# Antibody Fv design against a DUF1902 domain-containing protein

The target is a DUF1902 domain-containing protein from Gemmatimonadota.

Target sequence (residues unprefixed): MSGSRDVRIRLLFVDDGSYHHEVIRVPAEAVARHERLIDLLQEEPEVLRRTFVDLDRLCAAHLVEDHLPESRSVTE

Starting Fv (heavy chain H:, light chain L:, each numbered sequentially): VH: QVQLQESGPGLVKPSETLSLTCTVSGFSISKNHLHWVRQAPGKGLEWLGVIILRGITNYNTPFTSRLTISVDTSKNQFSLKLSSVTAADTAVYYCARTRHTTIAHWGQGTLVTVSS VL: EIVLTQSPDFQSVTPKEKVTITCRASQSVDDNLHWYQQKPDQSPKLLIKHTSTLQSGIPSRFSGSGSGTDFTLTINSLEAEDAATYYCQQQFYYPVTFGQGTKLEIK

In silico complex, binder last:
Amino acid sequence: MSGSRDVRIRLLFVDDGSYHHEVIRVPAEAVARHERLIDLLQEEPEVLRRTFVDLDRLCAAHLVEDHLPESRSVTE
Amino acid sequence: QVQLQESGPGLVKPSETLSLTCTVSGFSISKNHLHWVRQAPGKGLEWLGVIILRGITNYNTPFTSRLTISVDTSKNQFSLKLSSVTAADTAVYYCARTRHTTIAHWGQGTLVTVSS
Amino acid sequence: EIVLTQSPDFQSVTPKEKVTITCRASQSVDDNLHWYQQKPDQSPKLLIKHTSTLQSGIPSRFSGSGSGTDFTLTINSLEAEDAATYYCQQQFYYPVTFGQGTKLEIK
């Protein structure tokens, strides 16, 4: 049993002019090893081993806060 | 439009190497997860392996010593080689790709028969 | 290796009836459980991804549910074109595995 938690990443894909959102789960410790999520998705062995991501169609990725709705986020 | 097309010999002799090529279009082969799956006549689907970014491969356990998956980005192709085949390797072979996060685009499949 | 066990292996079904196919994983795959339909002489077709997300172009009579180790594909009112073999599939752990398949025939 892993002692680490999974965190959620929201992915935005563009596929033939349509937008598609998906959420994936990745180990929190794997996220901590990378400064940018795109580097995580491209290079992290823990992600590559269990998460298939269509990088050709991917246009955005961001971490999802479990208790904060995305629409309530405020930039300072 | 995404397309995948398997090609290769339909008949292979026992003990020889089964070699197939999948030609793709509509996506960048180097930015995707590319799978081989087979189905023996009248049987279920069996995942063989995947090749992903930077040439990393993961093969199903029974095939680790016999299977090679490789990519040729200049030709938009990826390949399967399965060595030392027997009649048990007779199957329809599919290439497939990940769409978004799940295997969703499949080739039409090609039957390979292993027979003397 | 995650073994996916489907039930039943085969079912002959009257049109318009509700059909339930189950898939049990030998250990938890969270929601990483996908369903494919395969008609004779065709490639598999993704119906449902991540337990319950219906794919574009798939009729709403198809639905999926479950979590962890126990998953269900439901066809709410069977149509003649639904005669096919159905596979569950996981990719939470390598190797990627499929269930053994469930063949549906129309009575």

All structures and all shifts in binding are computed predictions, unconfirmed by experiment.

## Candidate 1: H:His35Leu, H:Thr98Asp, L:Phe92Asp

H:His35 and H:Thr98 rest against target Phe52, while L:Phe92 grazes Arg50. Good or bad for binding: leucine at H:35 and aspartate at both H:98 and L:92?

Result: Bad, by prediction. No reliable complex emerges. A charge beside the nonpolar Phe52 ring may be costly, but the three changes cannot be separated.

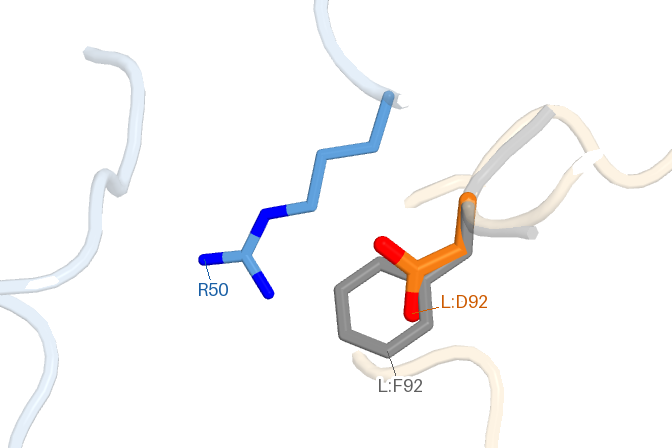
L:Phe92Asp, overlaid on the earlier pose, with the old side chain gray, the new one orange and target Arg50 blue. The close-ups each come from a single predicted structure, whose polar contacts are dashed; only those that persist from model to model count as bonds in the text.

## Candidate 2: H:Thr101Tyr

H:Thr101 touches target Phe13 and Glu22 and hydrogen-bonds to the latter. Would swapping the current lead for the tyrosine variant improve binding?

Result: No, a predicted setback. The binding geometry is uncertain, but tyrosine may be too large to place its hydroxyl where threonine does.

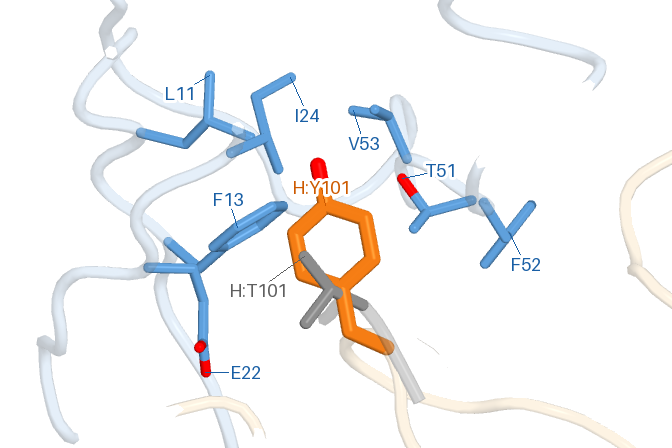
H:Thr101Tyr with target residues including Phe13, Glu22 and Phe52.

## Candidate 3: H:His100Met

H:His100 lies against target Phe13 and His20, hydrogen-bonds to Asp15, and bonds to Asp54 through its backbone. Does methionine improve or worsen binding?

Result: It is predicted to worsen it, with no dependable pose. Methionine lacks both the ring and the side-chain hydrogen-bond donor, which probably matter here.

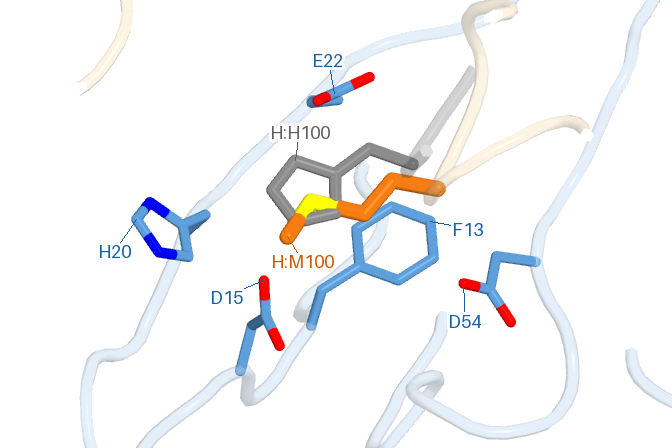
H:His100Met with target Phe13, Asp15, His20 and Asp54.

## Candidate 4: H:His33Tyr

H:His33 contacts target Phe52. Does tyrosine leave binding better or worse than in the current lead?

Result: Better in the model, and this becomes the current lead. Tyrosine keeps Phe52, adds contact with Thr51 and Val53, and hydrogen-bonds to the Thr51 backbone. The longer aromatic side chain seems to fill this largely nonpolar patch more completely.

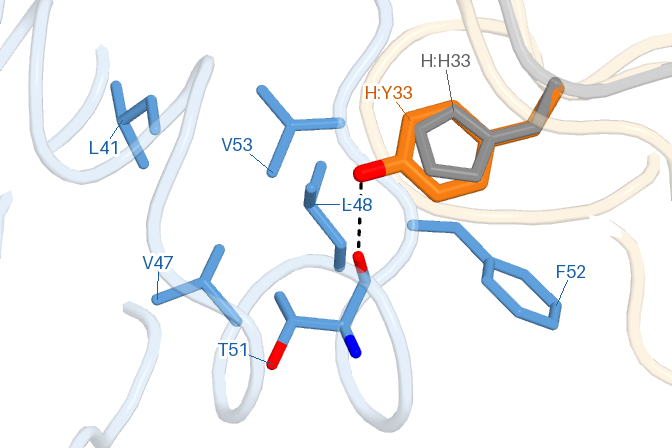
H:His33Tyr with target Leu48, Thr51, Phe52 and Val53.

## Candidate 5: H:Tyr33Met, H:His100Tyr, L:Phe92Gly

H:Tyr33 covers target Thr51 to Val53, H:His100 engages Phe13, Asp15, His20 and Asp54, and L:Phe92 brushes Arg50. Is a variant with methionine, tyrosine and glycine, respectively, worth synthesizing for tighter binding?

Result: No, it is expected to bind far worse. It cannot be placed reliably, though disturbing two well-connected heavy-chain rings is a plausible cause.

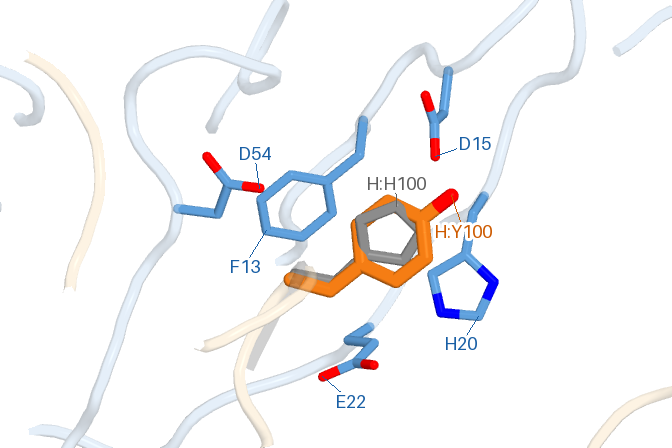
H:His100Tyr with target Phe13, Asp15, His20 and Asp54.

## Candidate 6: H:Leu53Phe, H:His100Glu, L:Tyr94Ser

H:Leu53 meets target Gln42 and Leu55, H:His100 bonds to Asp15 beside Phe13 and His20, and L:Tyr94 leans on Arg49 and Phe52. What happens when they become phenylalanine, glutamate and serine?

Result: Predicted binding deteriorates. H:Phe53 only skims Gln42, and L:Ser94 has no lasting contact. H:Glu100 keeps Phe13 and Asp54 but loses Asp15 and His20, and it sits near the like charge of Glu22. New contacts elsewhere apparently fail to offset this, or the lost backbone bonds to Leu55 and Arg57.

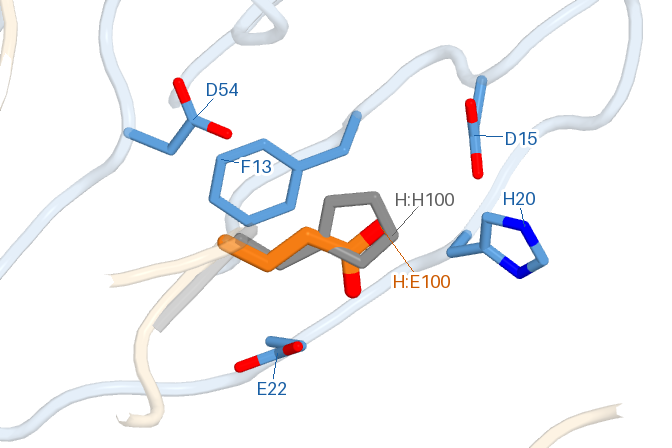
H:His100Glu with target Phe13, Asp15, Glu22 and Asp54.

## Candidate 7: H:Thr98Ala

H:Thr98 sits against target Phe52. Good or bad for binding: trimming it to alanine?

Result: Bad, by a large predicted margin. No trustworthy structure shows why, but threonine's branched side chain may support Phe52 or shape the binder's CDR-H3 loop.

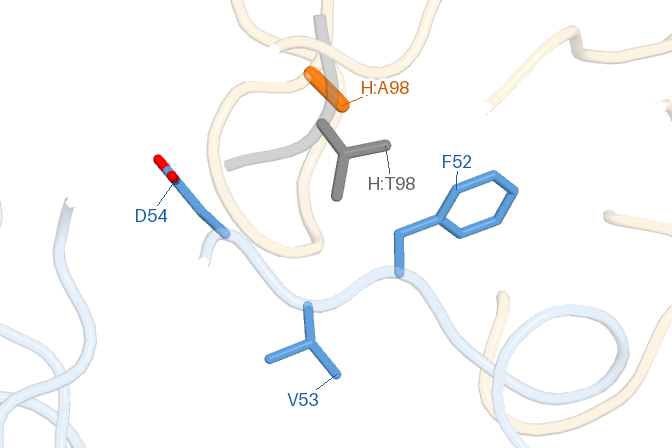
H:Thr98Ala with target Phe52, Val53 and Asp54.

## Candidate 8: H:Lys31Arg, H:Thr98Tyr, H:Ile103Tyr

H:Lys31 touches target Leu55 and Asp56 and pairs with their backbone, H:Thr98 contacts Phe52, and H:Ile103 has no stable partner. Would arginine at H:31 and tyrosine at the other two improve on the current lead?

Result: No, a major predicted setback, with the pose unresolved. Tyrosine at H:98 could crowd Phe52, although the other changes may contribute.

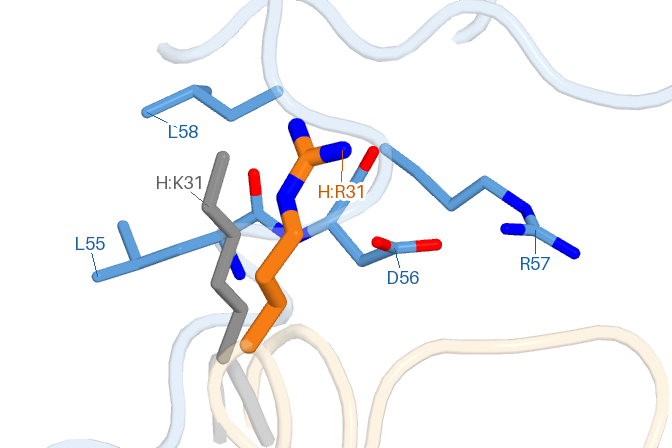
H:Lys31Arg, overlaid on the earlier pose, with target Leu55, Asp56, Arg57 and Leu58.

## Candidate 9: H:His100Glu

H:His100 bonds to target Asp15 and Asp54 and touches Phe13 and His20. Does glutamate on its own improve or worsen binding?

Result: It greatly worsens predicted binding and yields no convincing complex. Repulsion from Asp15, Glu22 and Asp54 probably compounds the loss of histidine's fit. The contacts do not explain why candidate 6, with the same change, suffers less.

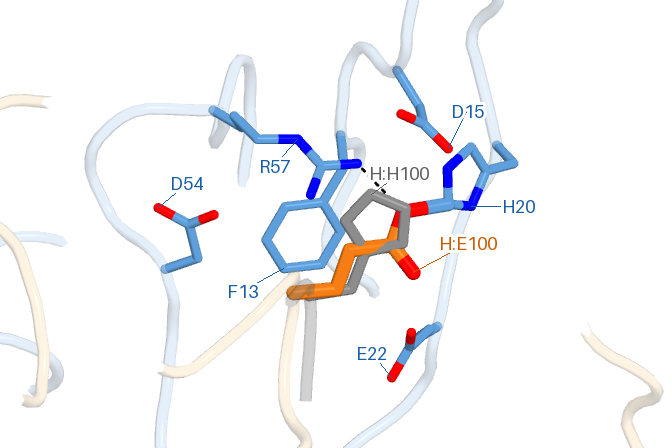
H:His100Glu with target Asp15, Glu22, Asp54 and Arg57.

## Candidate 10: H:His100Pro

H:His100 uses its main chain to hydrogen-bond with target Asp54. Does proline leave binding better or worse than in the current lead?

Result: Far worse, as computed, with no settled pose. Proline gives up histidine's side-chain interactions and has no backbone NH, so it may also break the pairing with Asp54.

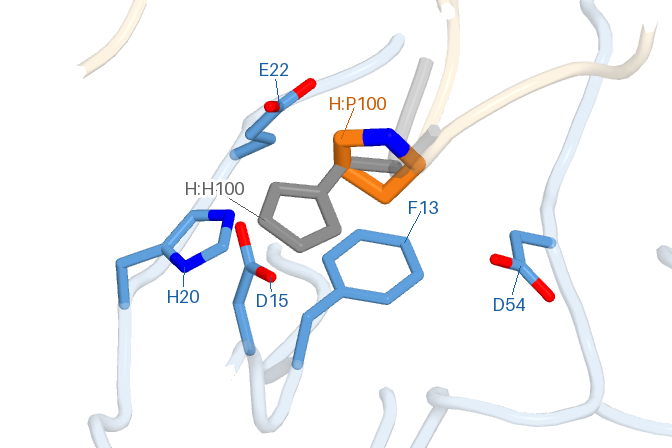
H:His100Pro with target Phe13, Asp15, His20 and Asp54.

## Candidate 11: H:Asn32Ser

In the current lead, H:Asn32 only grazes target Asp54 and Asp56. Is the serine variant worth synthesizing for tighter binding?

Result: Yes, the prediction favors it, and it becomes the current lead, retaining H:Tyr33. Serine merely brushes Asp56, and H:Tyr33 stops packing against Thr51, so the contacts do not account for the gain.

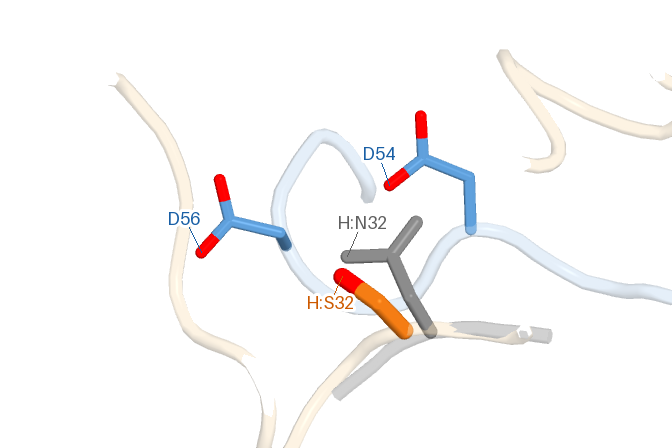
H:Asn32Ser with target Asp54 and Asp56.

## Candidate 12: H:Phe27Tyr, H:Arg99Asn, H:His100Phe

H:Phe27 skims target Asp56 and Arg57, H:Arg99 forms a salt bridge with Asp15, and H:His100 hydrogen-bonds to that same aspartate. What happens with tyrosine, asparagine and phenylalanine in their places?

Result: Modelled binding deteriorates sharply. All three new residues reach Arg57, and H:Phe100 still lies against Phe13 and His20. However, both polar links to Asp15 vanish, as do CDR-H1 backbone bonds to Leu55, Asp56 and Arg57. These losses probably outweigh the gains.

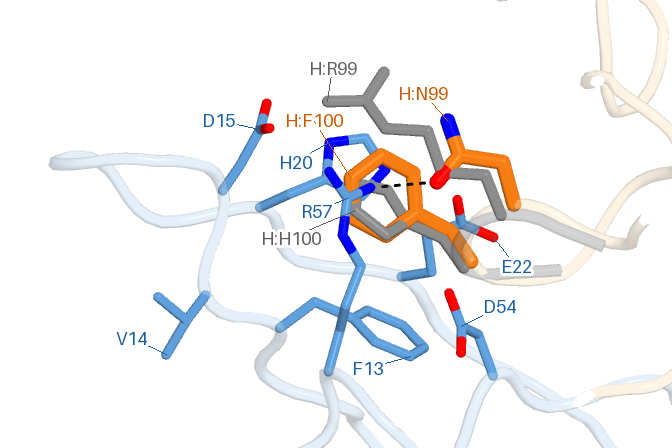
H:His100Phe and H:Arg99Asn with target Phe13, Asp15, His20 and Arg57.

## Candidate 13: H:Leu53Phe, H:Ile56Tyr, L:Asn32Trp

H:Leu53 contacts target Gln42 and Leu55, H:Ile56 just reaches Leu48, and L:Asn32 has no consistent contact. Good or bad for binding: phenylalanine, tyrosine and tryptophan, respectively?

Result: Good, by prediction, and all three join the current lead. H:Phe53 adds Leu48, L:Trp32 settles against Ile24 and Thr51, and H:Tyr56 finds no steady partner. H:Arg54 gains a salt bridge to Glu43, and L:Gln91 and L:Phe92 gain hydrogen bonds to Arg50, while H:Tyr33 loses its Thr51 bond and H:Thr101 leaves Phe13. Broader nonpolar coverage may help, but no single change can be credited.

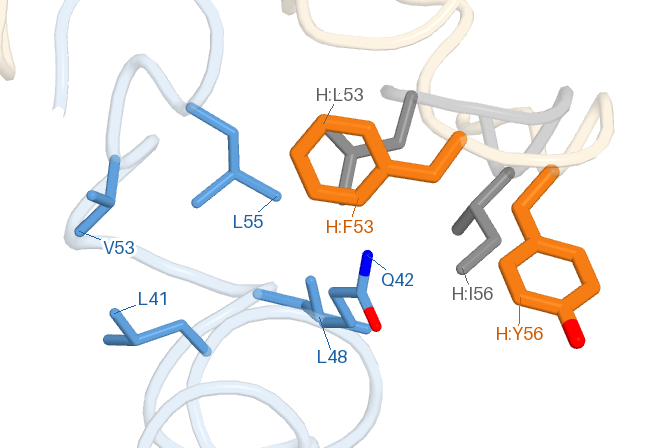
H:Leu53Phe and H:Ile56Tyr with target Gln42, Leu48 and Leu55.

## Candidate 14: L:Gln91Met

L:Gln91 touches target Phe52 and hydrogen-bonds to the Arg50 backbone. Would swapping the current lead for the methionine variant improve binding?

Result: No, a computed setback. Methionine keeps Phe52 but cannot donate the hydrogen bond, and neighboring L:Phe92 also releases Arg50. The amide seems to hold this loop against the target.

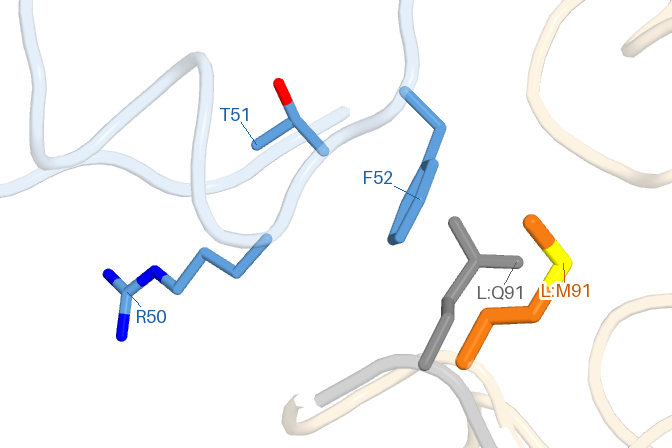
L:Gln91Met with target Arg50, Thr51 and Phe52.

## Candidate 15: H:Arg99His

H:Arg99 now forms salt bridges with target Asp15 and Asp16. Does histidine improve or worsen binding?

Result: It worsens predicted binding. Histidine offers only a hydrogen bond to Asp15, probably because it is shorter and mostly uncharged. The heavy chain gains contacts with Phe13, Thr51 and Phe52, but L:Gln91 and L:Phe92 lose Arg50.

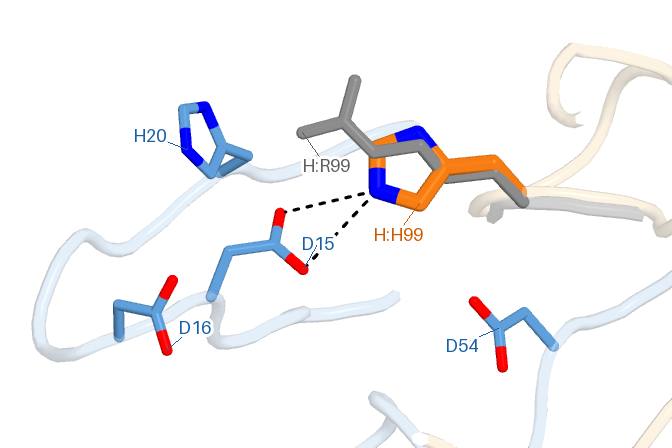
H:Arg99His with target Asp15, Asp16, His20 and Asp54.

## Candidate 16: H:Phe27Leu, H:Phe53Tyr, L:Tyr94Ile

H:Phe27 brushes target Asp56 and Arg57, and H:Phe53 covers Gln42, Leu48 and Leu55. L:Tyr94 touches Arg49 and Phe52 and bonds to the Leu48 backbone. Do leucine, tyrosine and isoleucine, respectively, leave binding better or worse?

Result: Much worse in the model. H:Leu27 remains marginal, H:Tyr53 bonds to the Gln42 backbone but loses Leu48, and L:Ile94 keeps the packing without the hydrogen bond. CDR-H1 also loses backbone bonds along Leu55 to Arg57, so the cause may be spread over several loops.

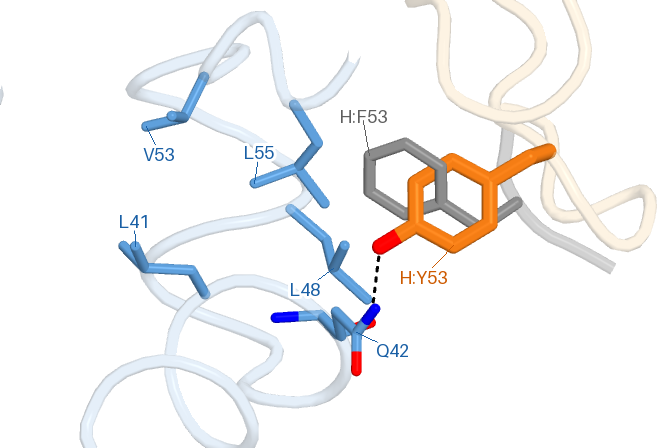
H:Phe53Tyr with target Gln42, Leu48 and Leu55.

## Candidate 17: H:Tyr33Ile, H:Arg99Lys, L:Tyr94Trp

H:Tyr33 rests on target Leu48, Phe52 and Val53, H:Arg99 pairs with Asp15 and Asp16, and L:Tyr94 engages Leu48, Arg49 and Phe52. Is the variant with isoleucine, lysine and tryptophan worth synthesizing for tighter binding?

Result: No, it is expected to bind worse. H:Ile33 misses Leu48, H:Lys99 bridges only to Asp15, and L:Trp94 just grazes Arg49. Packing around Phe52 rearranges, and H:His100 and L:Gln91 lose their bonds to Asp15 and Arg50. Each replacement seems to preserve only part of the old role.

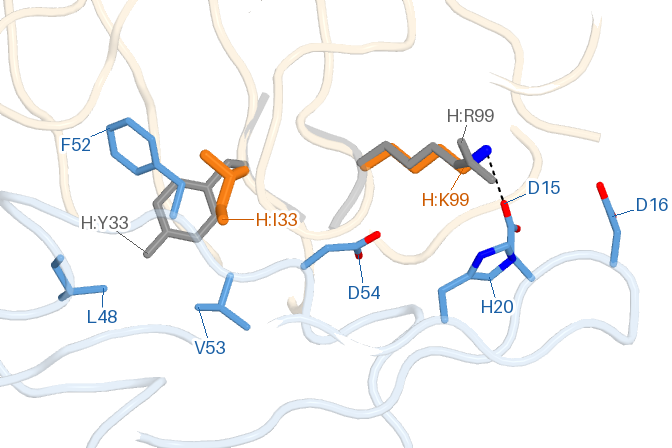
H:Tyr33Ile and H:Arg99Lys with target Asp15, Asp16, Leu48 and Phe52.

## Candidate 18: H:Tyr33Arg, H:Ile52Val, H:Arg99Asp

H:Tyr33 spans target Leu48, Phe52 and Val53, H:Ile52 also meets Leu48, and H:Arg99 bridges Asp15 and Asp16. What happens when they become arginine, valine and aspartate?

Result: Predicted binding deteriorates severely. H:Arg33 keeps Phe52 and bonds to the Val53 backbone, but it and H:Phe53 lose Leu48, which H:Val52 hardly reaches. H:Asp99 pairs with Arg57 yet lies near Asp15 and Asp54. Charge repulsion and the uncovering of Leu48 may both contribute.

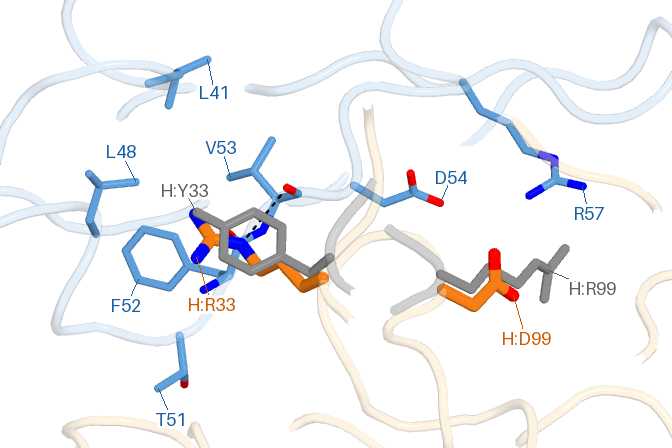
H:Tyr33Arg and H:Arg99Asp with target Leu48, Phe52, Asp54 and Arg57.

## The resulting design

Candidate 13 is the best overall and is predicted to bind far better than the start. It carries H:Asn32Ser, H:His33Tyr, H:Leu53Phe, H:Ile56Tyr and L:Asn32Trp.

Final sequence: VH: QVQLQESGPGLVKPSETLSLTCTVSGFSISKSYLHWVRQAPGKGLEWLGVIIFRGYTNYNTPFTSRLTISVDTSKNQFSLKLSSVTAADTAVYYCARTRHTTIAHWGQGTLVTVSS VL: EIVLTQSPDFQSVTPKEKVTITCRASQSVDDWLHWYQQKPDQSPKLLIKHTSTLQSGIPSRFSGSGSGTDFTLTINSLEAEDAATYYCQQQFYYPVTFGQGTKLEIK

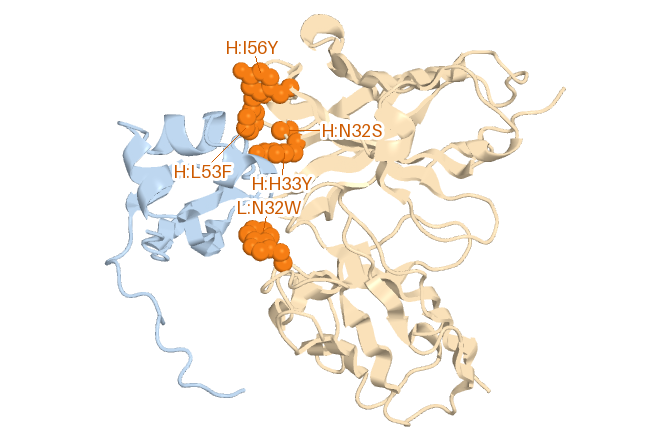
The whole final complex, with the target pale blue, the binder pale orange and the changed side chains as orange spheres.

## What this target wants from a binder

The predictions favor close packing around target Phe52 and Leu48. Tyrosine at H:33 covers both, supported by H:His35, H:Thr98 and L:Val96 at Phe52 and by H:Ile52 at Leu48. L:Gln91 and L:Tyr94 combine packing with hydrogen bonds to the target backbone. The rings of H:Phe53 and L:Trp32 extend the covered surface, though their benefit appears only as a group with H:Tyr56. Serine is favored over asparagine at H:32 for unclear reasons.

At the acidic patch, the predictions favor positive charge and hydrogen-bond donors: arginine at H:99 for Asp15 and Asp16, histidine at H:100 for Asp15 and the nearby rings, and compact threonine at H:101 for Glu22.

They disfavor acidic residues facing that patch, tyrosine at H:101, and changes that loosen the CDR-H1 backbone bonds to target Leu55 through Arg57. Every candidate that replaces H:Thr98, H:Arg99 or H:His100 is predicted to bind worse, while the gains come from changes outside CDR-H3.